# Mutations in a minibinder against a DUF1834 family protein

The target was a DUF1834 family protein from Planctomycetota.

Target sequence: MANDGGIIATIEQAMADVLKAIQHNAVDVFKTAEPWNYQIFVGEGGLEAFQKYTPFAFPRYMPPTSSSREGDGDLKQVLRFGILIGKESKVKGIARTGSATYLGISKIRDLVIAALDSWHPGEGFVCDPFHYITDEVEVDEPNRYALILYFEANLIVV

Starting binder sequence: SERERRERRTAGEVLLLIFLRFLAKNGAQTADEVRALADAVENGPFSDDVKEEARALVATVRRQVAAR

Backbone model:
């Protein structure tokens, strides 16, 4: 049956909803903003997926590779999410930096951080606000640029 | 050359590899998901060199799932 209660899936959707609402000069920044789903590029979107979805934002849970306990023995759970953002341009060299008339991924990155840093997913969550950690480049090509942005929050289990 | 083949990749091929690298960074969670991805790579409209690279990434994801 459909997952209706997972904190992870709920946060992914909440992040996607925030991303979908981001505007620049009264225009939506992302054509596509939704939780990552492998079906996006293995179905009918394979050959034209980048053109079909760009500019895109795909949040996904990216658990830490290790857990840790703090010095007093309390177990802390870190909720870590990666957001893959990407854009393709017809003009070489502007997908990352943009121009006077073209919004590049560098500015889109700043808008995403502004929307999600210190952001709380809302009622029912016992966690602190999410905070921006770092980003990394996934694609750096003449007409395509993509980043993963990482955000974390601490979840305190009662 | 390898550089020339990468520059001729379709948008779908580029996106596939981005998502597989993203997934390989600790994203895939179940054996069924990995199996579906493997099938999609083999049956998808991708060039042989992209399928080869994608298979290596899927193998990485399989090892992650198996290690759990």
């Amino acid at each position: 049956m459909a997952n209706d209660g997972g904190i992870i899936a709920t946060i992914e959707q909440a992040m996607a909803d925030v991303l979908k609402a981001i505007q620049h000069n009264a225009v939506d920044v992302f054509k596509t903003a939704e939780p990552w789903n492998y079906q996006i590029f293995v179905g009918e979107g394979g050959l034209e997926a980048f053109q079909k979805y760009t500019p895109f934002a795909f949040p996904r849970y990216m658990p830490p590779t290790s857990s840790s306990r703090e010095g007093d023995g309390d177990l802390k759970q870190v909720l870590r999410f990666g957001i893959l953002i990407g854009k393709e341009s017809k003009v070489k060299g502007i997908a990352r930096t943009g121009s006077a008339t073209y919004l590049g991924i560098s500015k889109i990155r700043d808008l995403v951080i502004a929307a999600l840093d210190s952001w709380h997913p809302g009622e029912g969550f016992v966690c602190d606000p999410f905070h921006y950690i770092t980003d990394e480049v996934e694609v750096d090509e003449p007409n395509r640029y993509a980043l993963i942005l990482y955000f974390e929050a601490n979840l305190i289990v009662v | 050359s390898e550089r020339e083949r990468r520059e001729r990749r379709t948008a779908g091929e580029v996106l596939l590899l981005i998502f597989l690298r993203f997934l390989a960074k600790n994203g895939a969670q179940t054996a069924d998901e990995v199996r579906a991805l493997a099938d999609a790579v083999e049956n998808g409209p991708f060039s042989d060199d992209v399928k080869e690279e994608a298979r290596a990434l899927v193998a990485t994801v399989r090892r992650q799932v198996a290690a759990r």

All structures and effects on binding were computed from a model's assessment of the interface, not measured.

## Candidate 1: V14Y and K25F

Two residues in binder helix 2, the small V14 and the charged K25, became aromatic. Their original contacts were unknown because the starting binder, which served as the parent sequence, could not be placed reliably on the target. Predicted affinity decreased. The candidate's placement was also uncertain, leaving no structural explanation, and the parent sequence was kept.

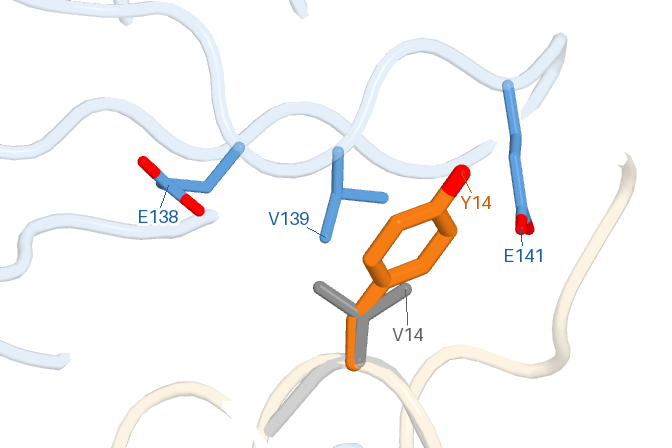
V14Y is shown near target E138, V139 and E141, with the parent overlaid on the new pose, the old side chain gray, the new one orange and target residues blue. Dashes in these pictures mark polar contacts in a single prediction; the discussion ignores those that don't recur across predictions.

## Candidate 2: T10W and F19R

T10W put a bulky ring in the binder loop before helix 2, and F19R replaced a ring in that helix with a positive charge. Neither old residue had known partners. The modelled interaction got weaker, and both mutations were dropped. Losing a hydrophobic surface at position 19 may have mattered, although no dependable structure supported this inference.

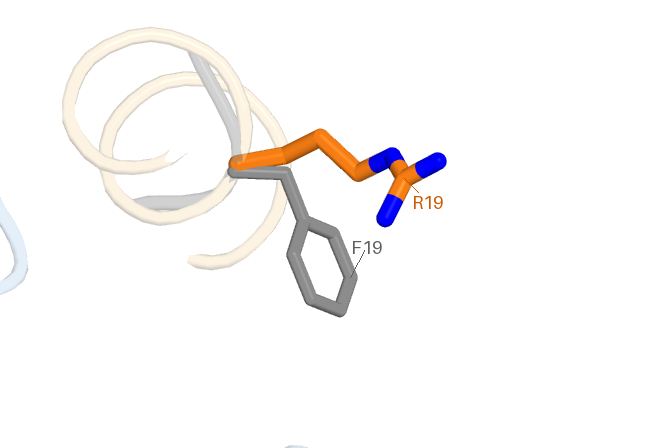
F19R is shown with the parent overlaid on the new pose and no target residue near enough to draw.

## Candidate 3: N26F and T60V

The binder's polar N26 in helix 2 and T60 in helix 4, whose contacts were undefined, became hydrophobic. Predicted affinity stayed about the same, so the parent sequence remained. The added nonpolar surface was apparently not enough to settle the binder in one orientation.

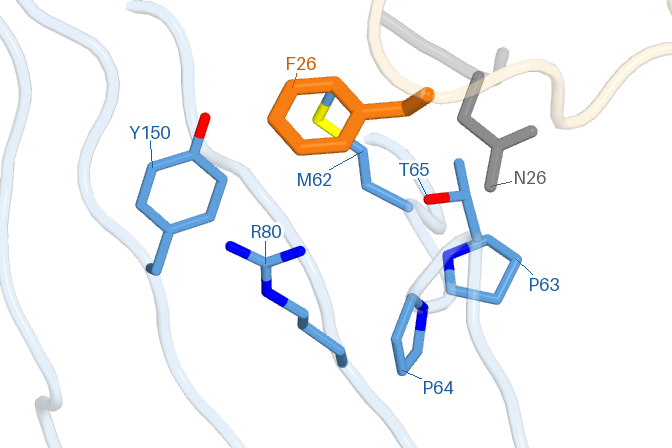
N26F is shown with target M62, P63, T65, R80 and Y150.

## Candidate 4: I18E and F46I

I18E introduced an acid into binder helix 2, while F46I removed an aromatic ring from the loop after helix 3. What the old residues touched was unclear. This pair lowered predicted affinity and was set aside. Burying a carboxylate is generally costly, but the uncertain pose could not distinguish that explanation from loss of the ring.

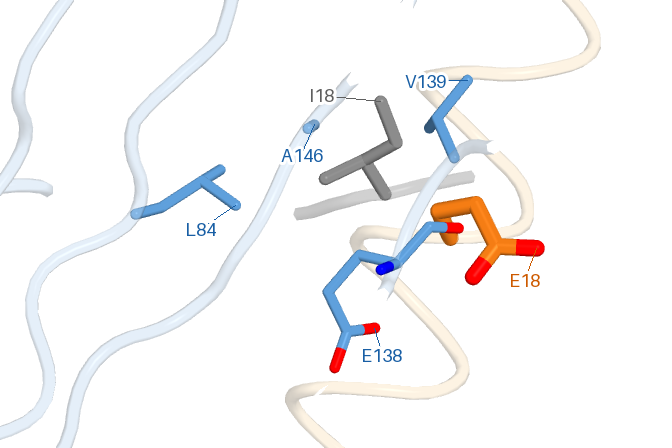
I18E is shown with target L84, E138, V139 and A146.

## Candidate 5: A11I and E13R

At the start of binder helix 2, where contacts could not be assigned, A11I added a branched side chain and E13R reversed a charge. The result was a weaker modelled interaction, again without a reliable pose, and neither mutation was kept. Alanine favors helices and glutamate suits their amino ends, so the helix itself may have suffered.

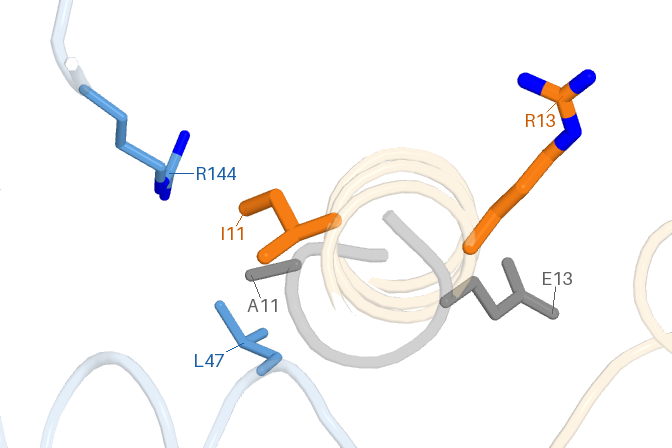
A11I and E13R are shown near target L47 and R144, with the parent overlaid on the new pose.

## Candidate 6: G12V and I18R

Both mutations lay in binder helix 2, at positions without established contacts: G12 gained a side chain and I18 became positively charged. Predicted affinity fell, and the parent sequence stood. The pose remained unresolved, but charges of both signs at position 18 had now accompanied a decline, suggesting a preference for a nonpolar residue.

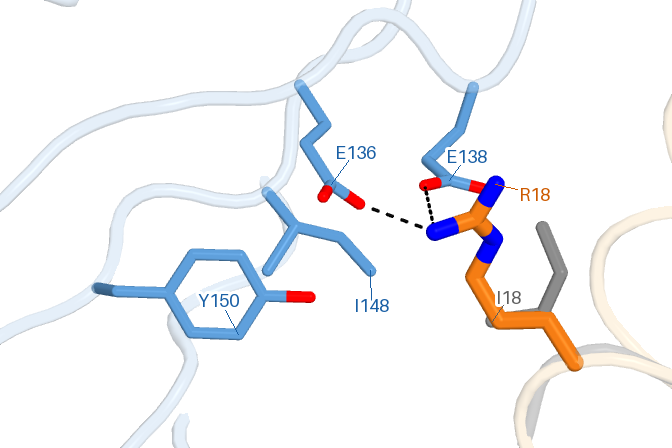
I18R is shown near target E136, E138, I148 and Y150, with the parent overlaid on the new pose.

## Candidate 7: L15Y and K25F

Aromatic rings replaced L15 and K25 of binder helix 2, whose partners were unknown. The modelled interaction weakened, and the candidate was rejected without yielding trustworthy contacts. It shared K25F with candidate 1, making loss of the lysine a plausible cause, although that mutation was not tested alone.

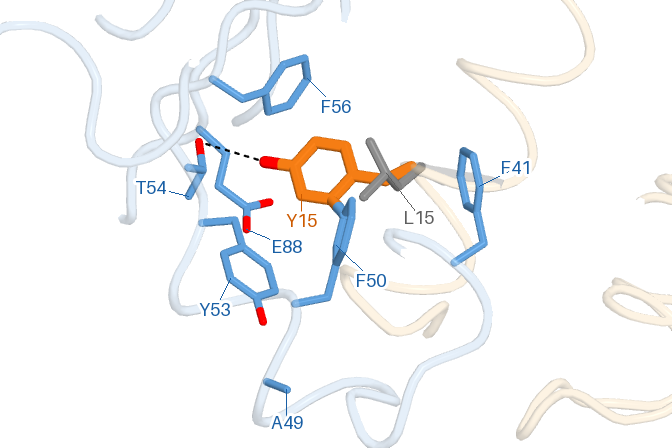
L15Y is shown with target F41, A49, F50, Y53 and F56.

## Candidate 8: K25Q and E33R

K25Q removed a positive charge from binder helix 2, and E33R reversed a negative one in helix 3. Neither original residue could be matched to a target partner. A decrease in predicted affinity left the parent sequence in place. Either mutation could have disturbed charge pairing, but the model was too uncertain to show it.

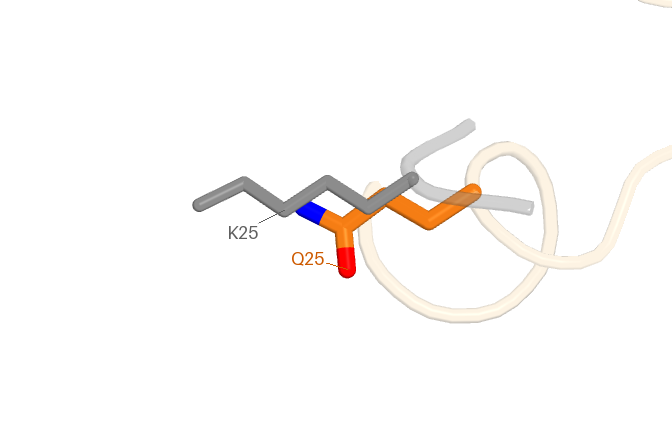
K25Q is shown with the parent overlaid on the new pose and no target residue within drawing range.

## Candidate 9: K25V and F46R

The binder lost a charge at K25 in helix 2 and gained one at the loop residue F46, both still without defined contacts. The modelled interaction became weaker, and the pair was discarded. No credible pose explained why, although valine's poor fit to helices and loss of the aromatic ring were both possibilities.

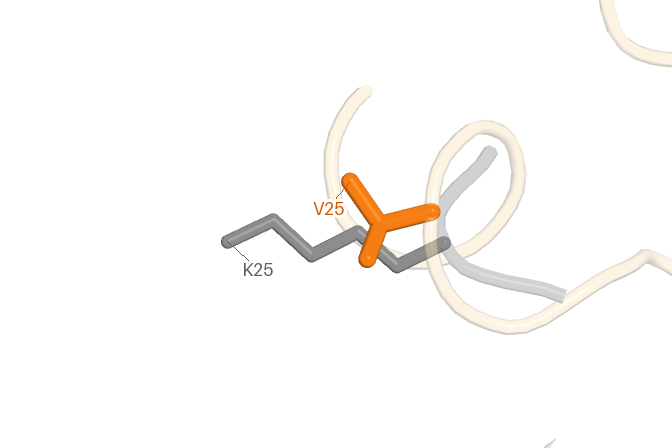
K25V is shown with the parent overlaid on the new pose and no target residue close enough to include.

## Candidate 10: A11K and E13Y

A11 and E13, early in binder helix 2 and without known partners, became lysine and tyrosine. Predicted affinity was essentially unchanged, and the parent sequence was retained. This time contacts could be read: Y13 lay against target R144 and hydrogen-bonded to it, while K11 made no lasting contact. Tyrosine suits arginine because it offers both a flat ring and a hydroxyl, yet the pairing brought no evident net advantage.

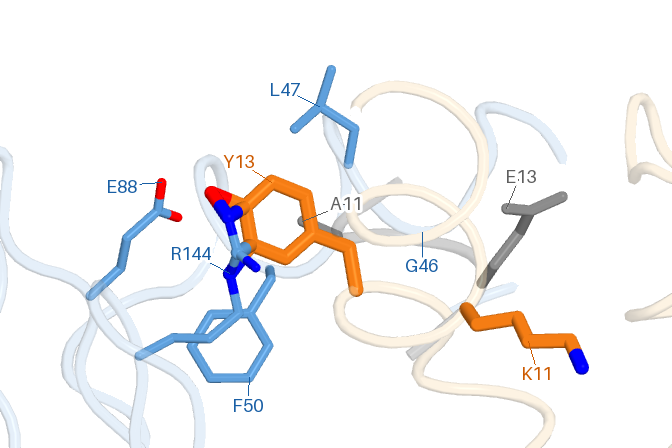
A11K and E13Y are shown near target G46, L47, F50 and R144, with the parent overlaid on the new pose.

## Candidate 11: A11G and F46W

A11G removed a methyl group at the start of binder helix 2, and F46W enlarged the ring in the loop after helix 3. The old contacts were undetermined at both sites. Predicted affinity increased greatly, and this candidate became the parent sequence.

Both new residues engaged target L47, a loop residue. G11 formed a hydrogen bond with it, backbone to backbone, and W46 packed against it. Glycine probably let the main chains approach closely, while tryptophan offered the leucine a broad nonpolar face. Because the mutations came together, neither could be credited alone.

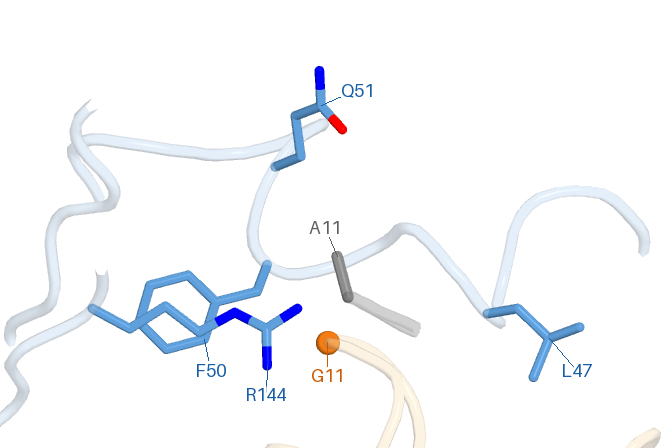
A11G is shown with target L47, F50, Q51 and R144.

## Candidate 12: R6E and E33V

R6E reversed the charge of a binder helix 1 residue that only grazed target E141. E33V replaced a helix 3 glutamate that formed a salt bridge with target R60. The modelled interaction got much weaker, and neither mutation was carried forward. Neither E6 nor V33 held a steady contact with the target. The lost salt bridge was the likelier cause, since valine cannot pair with arginine, although E6 might also have been repelled by target E141.

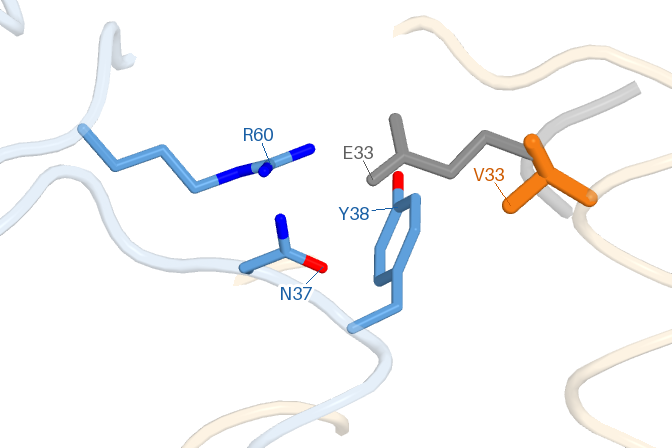
E33V is shown with target N37, Y38 and R60.

## Candidate 13: N26D and Q29F

Binder N26, which rested on target M62 from helix 2, became aspartate. Q29, which lay against target R60 from the following loop, became phenylalanine. Predicted affinity decreased, so the parent sequence was kept.

D26 only brushed target P63 and T65, and F29 scarcely reached target R60. Binder I18 lost target L84, F22 traded target R60 and G82 for E138, and binder E13 gained target L47. A carboxylate is a poor partner for methionine, and the pair may have shifted the packing of helix 2.

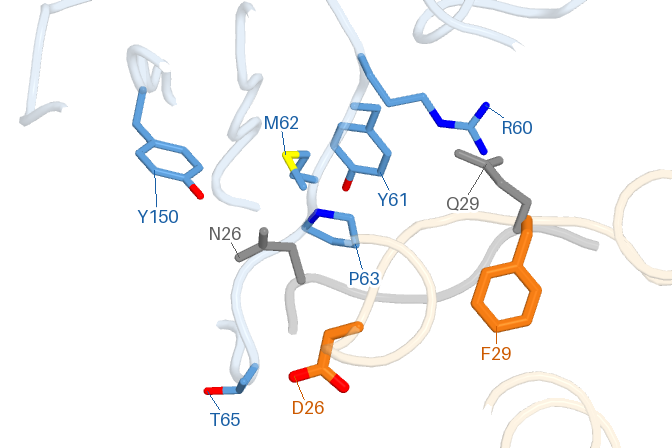
N26D and Q29F are shown with target R60, M62, P63, T65 and Y150.

## Candidate 14: L15I and L16F

Two leucines in binder helix 2 became isoleucine and phenylalanine. L15 had nestled against target A49, F50 and F56, and L16 against target F41. Predicted affinity dropped sharply, and the candidate was rejected.

I15 kept the old partners and added target F41, while F16 moved to target V42. Binder W46 also left target L47 for V42, and binder G12 gained a main-chain hydrogen bond with target G46. Plenty of contact remained, so shape was the probable problem: branching near the backbone or a larger ring may have displaced W46 from its partner.

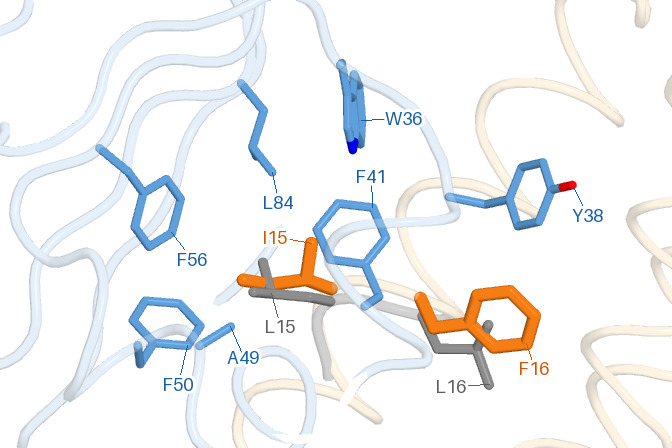
L15I and L16F are shown with target W36, Y38, F41, A49, F50 and F56.

## Candidate 15: K25R and Q29M

Arginine replaced binder K25, which formed a salt bridge with target E136, and methionine replaced Q29, which leaned on target R60. The modelled interaction got weaker, leaving the parent sequence unchanged.

R25 bridged to target E136 and E138, hydrogen-bonded to Y150 and touched M62. M29 made only glancing contact with target R60, though the backbone of binder A28 gained a hydrogen bond there and binder E13 reached target L47. Meanwhile, binder F19 lost target R60 and binder N26 lost target M62. Those losses may have outweighed the new polar bonds, but the contacts did not clearly explain the decline.

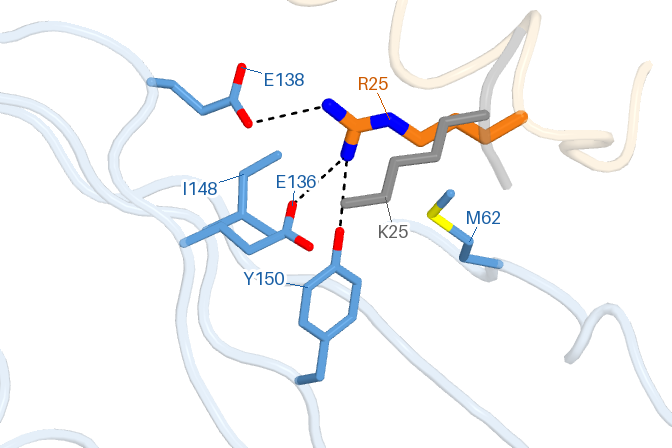
K25R is shown with target M62, E136, E138, I148 and Y150.

## Candidate 16: I18V and A40L

I18V shortened a binder helix 2 side chain that packed against target W36, L84 and E138. A40L lengthened a helix 3 side chain that just reached target V42. Predicted affinity increased, and both mutations entered the parent sequence.

V18 kept the same partners, and L40 settled against target F41. Binder E13 and V14 gained contact with target L47 and V139, respectively, while binder F19 lost target R60. Leucine may have filled space beside the target's ring, and valine may have let helix 2 sit closer while staying nonpolar. Their contributions were not separated.

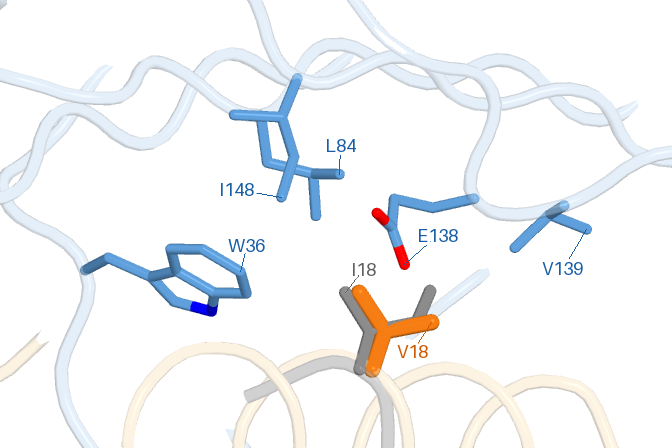
I18V is shown with target W36, L84, E138, V139 and I148.

## Candidate 17: K25R and W46Y

Binder K25, still paired with target E136, became arginine. The loop residue W46, now lying against target F41, G46 and L47, became tyrosine. The strength of the modelled interaction hardly changed, and the parent sequence stayed.

R25 formed its salt bridge with target E138 instead, and Y46 only skimmed target F41 and G46. Binder V14 and P45 picked up target F50 and G46, respectively, while binder E13 lost target L47. These adjustments may have compensated for the smaller ring.

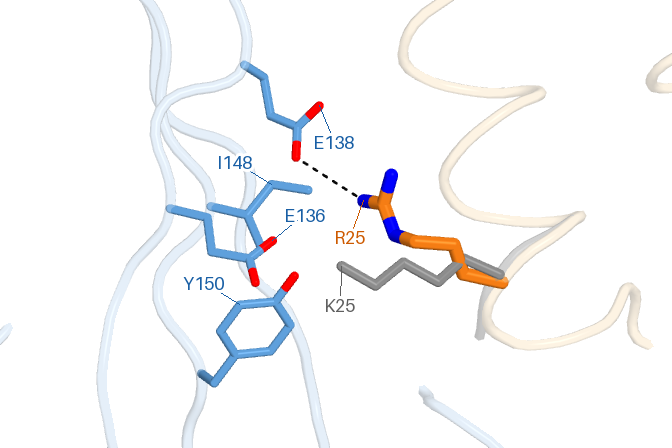
K25R is shown with target E136, E138, I148 and Y150.

## Candidate 18: N26H and Q29S

Histidine replaced N26 of binder helix 2, which contacted target M62. Serine replaced the loop residue Q29, by now only lightly touching target R60. The modelled interaction got stronger, making this candidate the parent sequence.

H26 kept target M62 and both packed against and hydrogen-bonded to target Y150. S29 remained marginal, but the backbone of neighboring A28 gained a hydrogen bond to target R60, and binder L40 added target V42. Histidine's polar ring plausibly suited a site offering both methionine and a tyrosine hydroxyl, although the smaller serine may also have helped the loop settle.

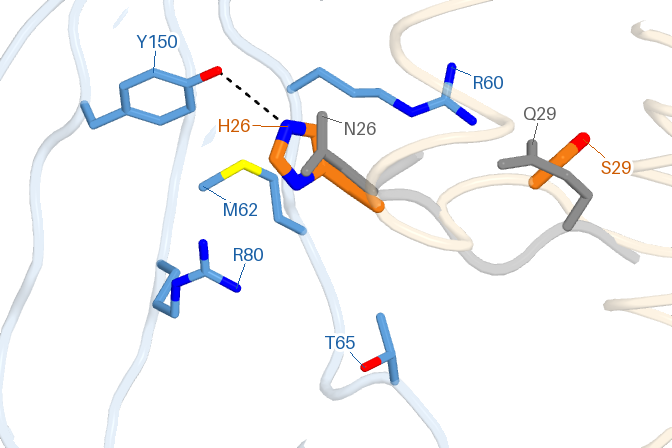
N26H and Q29S are shown with target R60, M62, T65, R80 and Y150.

## Candidate 19: T10Y and F22L

T10Y replaced a binder loop residue that touched target L47 and hydrogen-bonded to its backbone. F22L removed a helix 2 ring seated among target W36, R60, M62 and I148. Predicted affinity held about level, and the mutations were not adopted.

Y10 kept the packing but lost the hydrogen bond, and L22 exchanged target R60 for E138. New hydrogen bonds joined the backbone of binder R9 to target R144 and binder H26 to the backbone of target P63, while binder V18 lost target W36. Gains and losses appeared to balance.

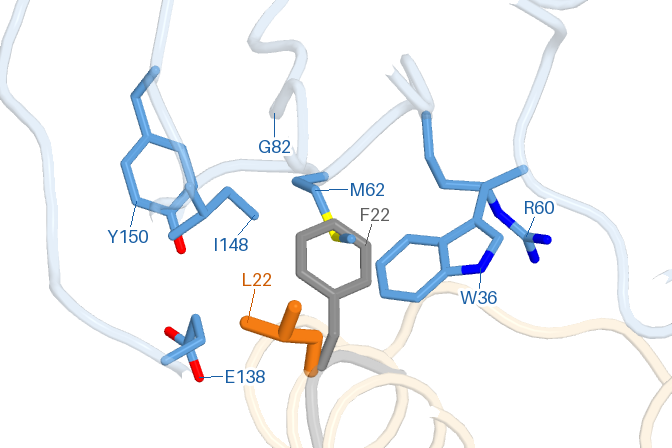
F22L is shown with target W36, R60, M62, E138 and I148.

## The resulting design

Candidate 18 ranked best, with far higher predicted affinity than the starting binder and a confidently modelled interface. It carried A11G, I18V, N26H, Q29S, A40L and F46W.

Final binder sequence: SERERRERRTGGEVLLLVFLRFLAKHGASTADEVRALADLVENGPWSDDVKEEARALVATVRRQVAAR

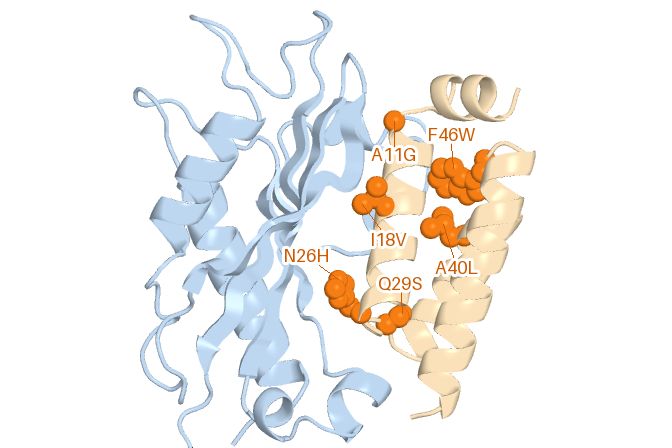
The whole final complex is shown with the target pale blue, the binder pale orange and side chains that differ from the start as orange spheres.

## What the predictions favored

The predictions favored a hydrophobic face along binder helix 2. L15 sat among target I40, F41, A49, F50 and F56, and binder L16 met target F41. Binder V18, F19 and F22 gathered around target W36. From helix 3, binder A36 and L37 covered target Y38, while binder L40 covered target F41 and V42.

Around target L47, the preferred combination was glycine at binder position 11 and a large aromatic residue at 46, with tyrosine tolerated in place of tryptophan alongside K25R. In the final model, binder T10 and G12 supplied the hydrogen bonds to the backbone of target L47.

Polar partners completed the interface: a positive residue at binder position 25 for target E136 or E138, an acid at binder position 33 for target R60, and histidine at binder position 26 for target M62 and Y150, accompanied by a small serine at binder position 29.

Because mutations came in pairs, the warnings were inferences. Lower predicted affinity accompanied charges at binder positions 18, 19 and 46, aspartate at 26, neutral residues at 25 and large hydrophobic residues at 29. The changes most strongly disfavored were removing the salt bridge at E33 together with R6E, and reshaping the leucines at 15 and 16, even with other hydrophobic side chains.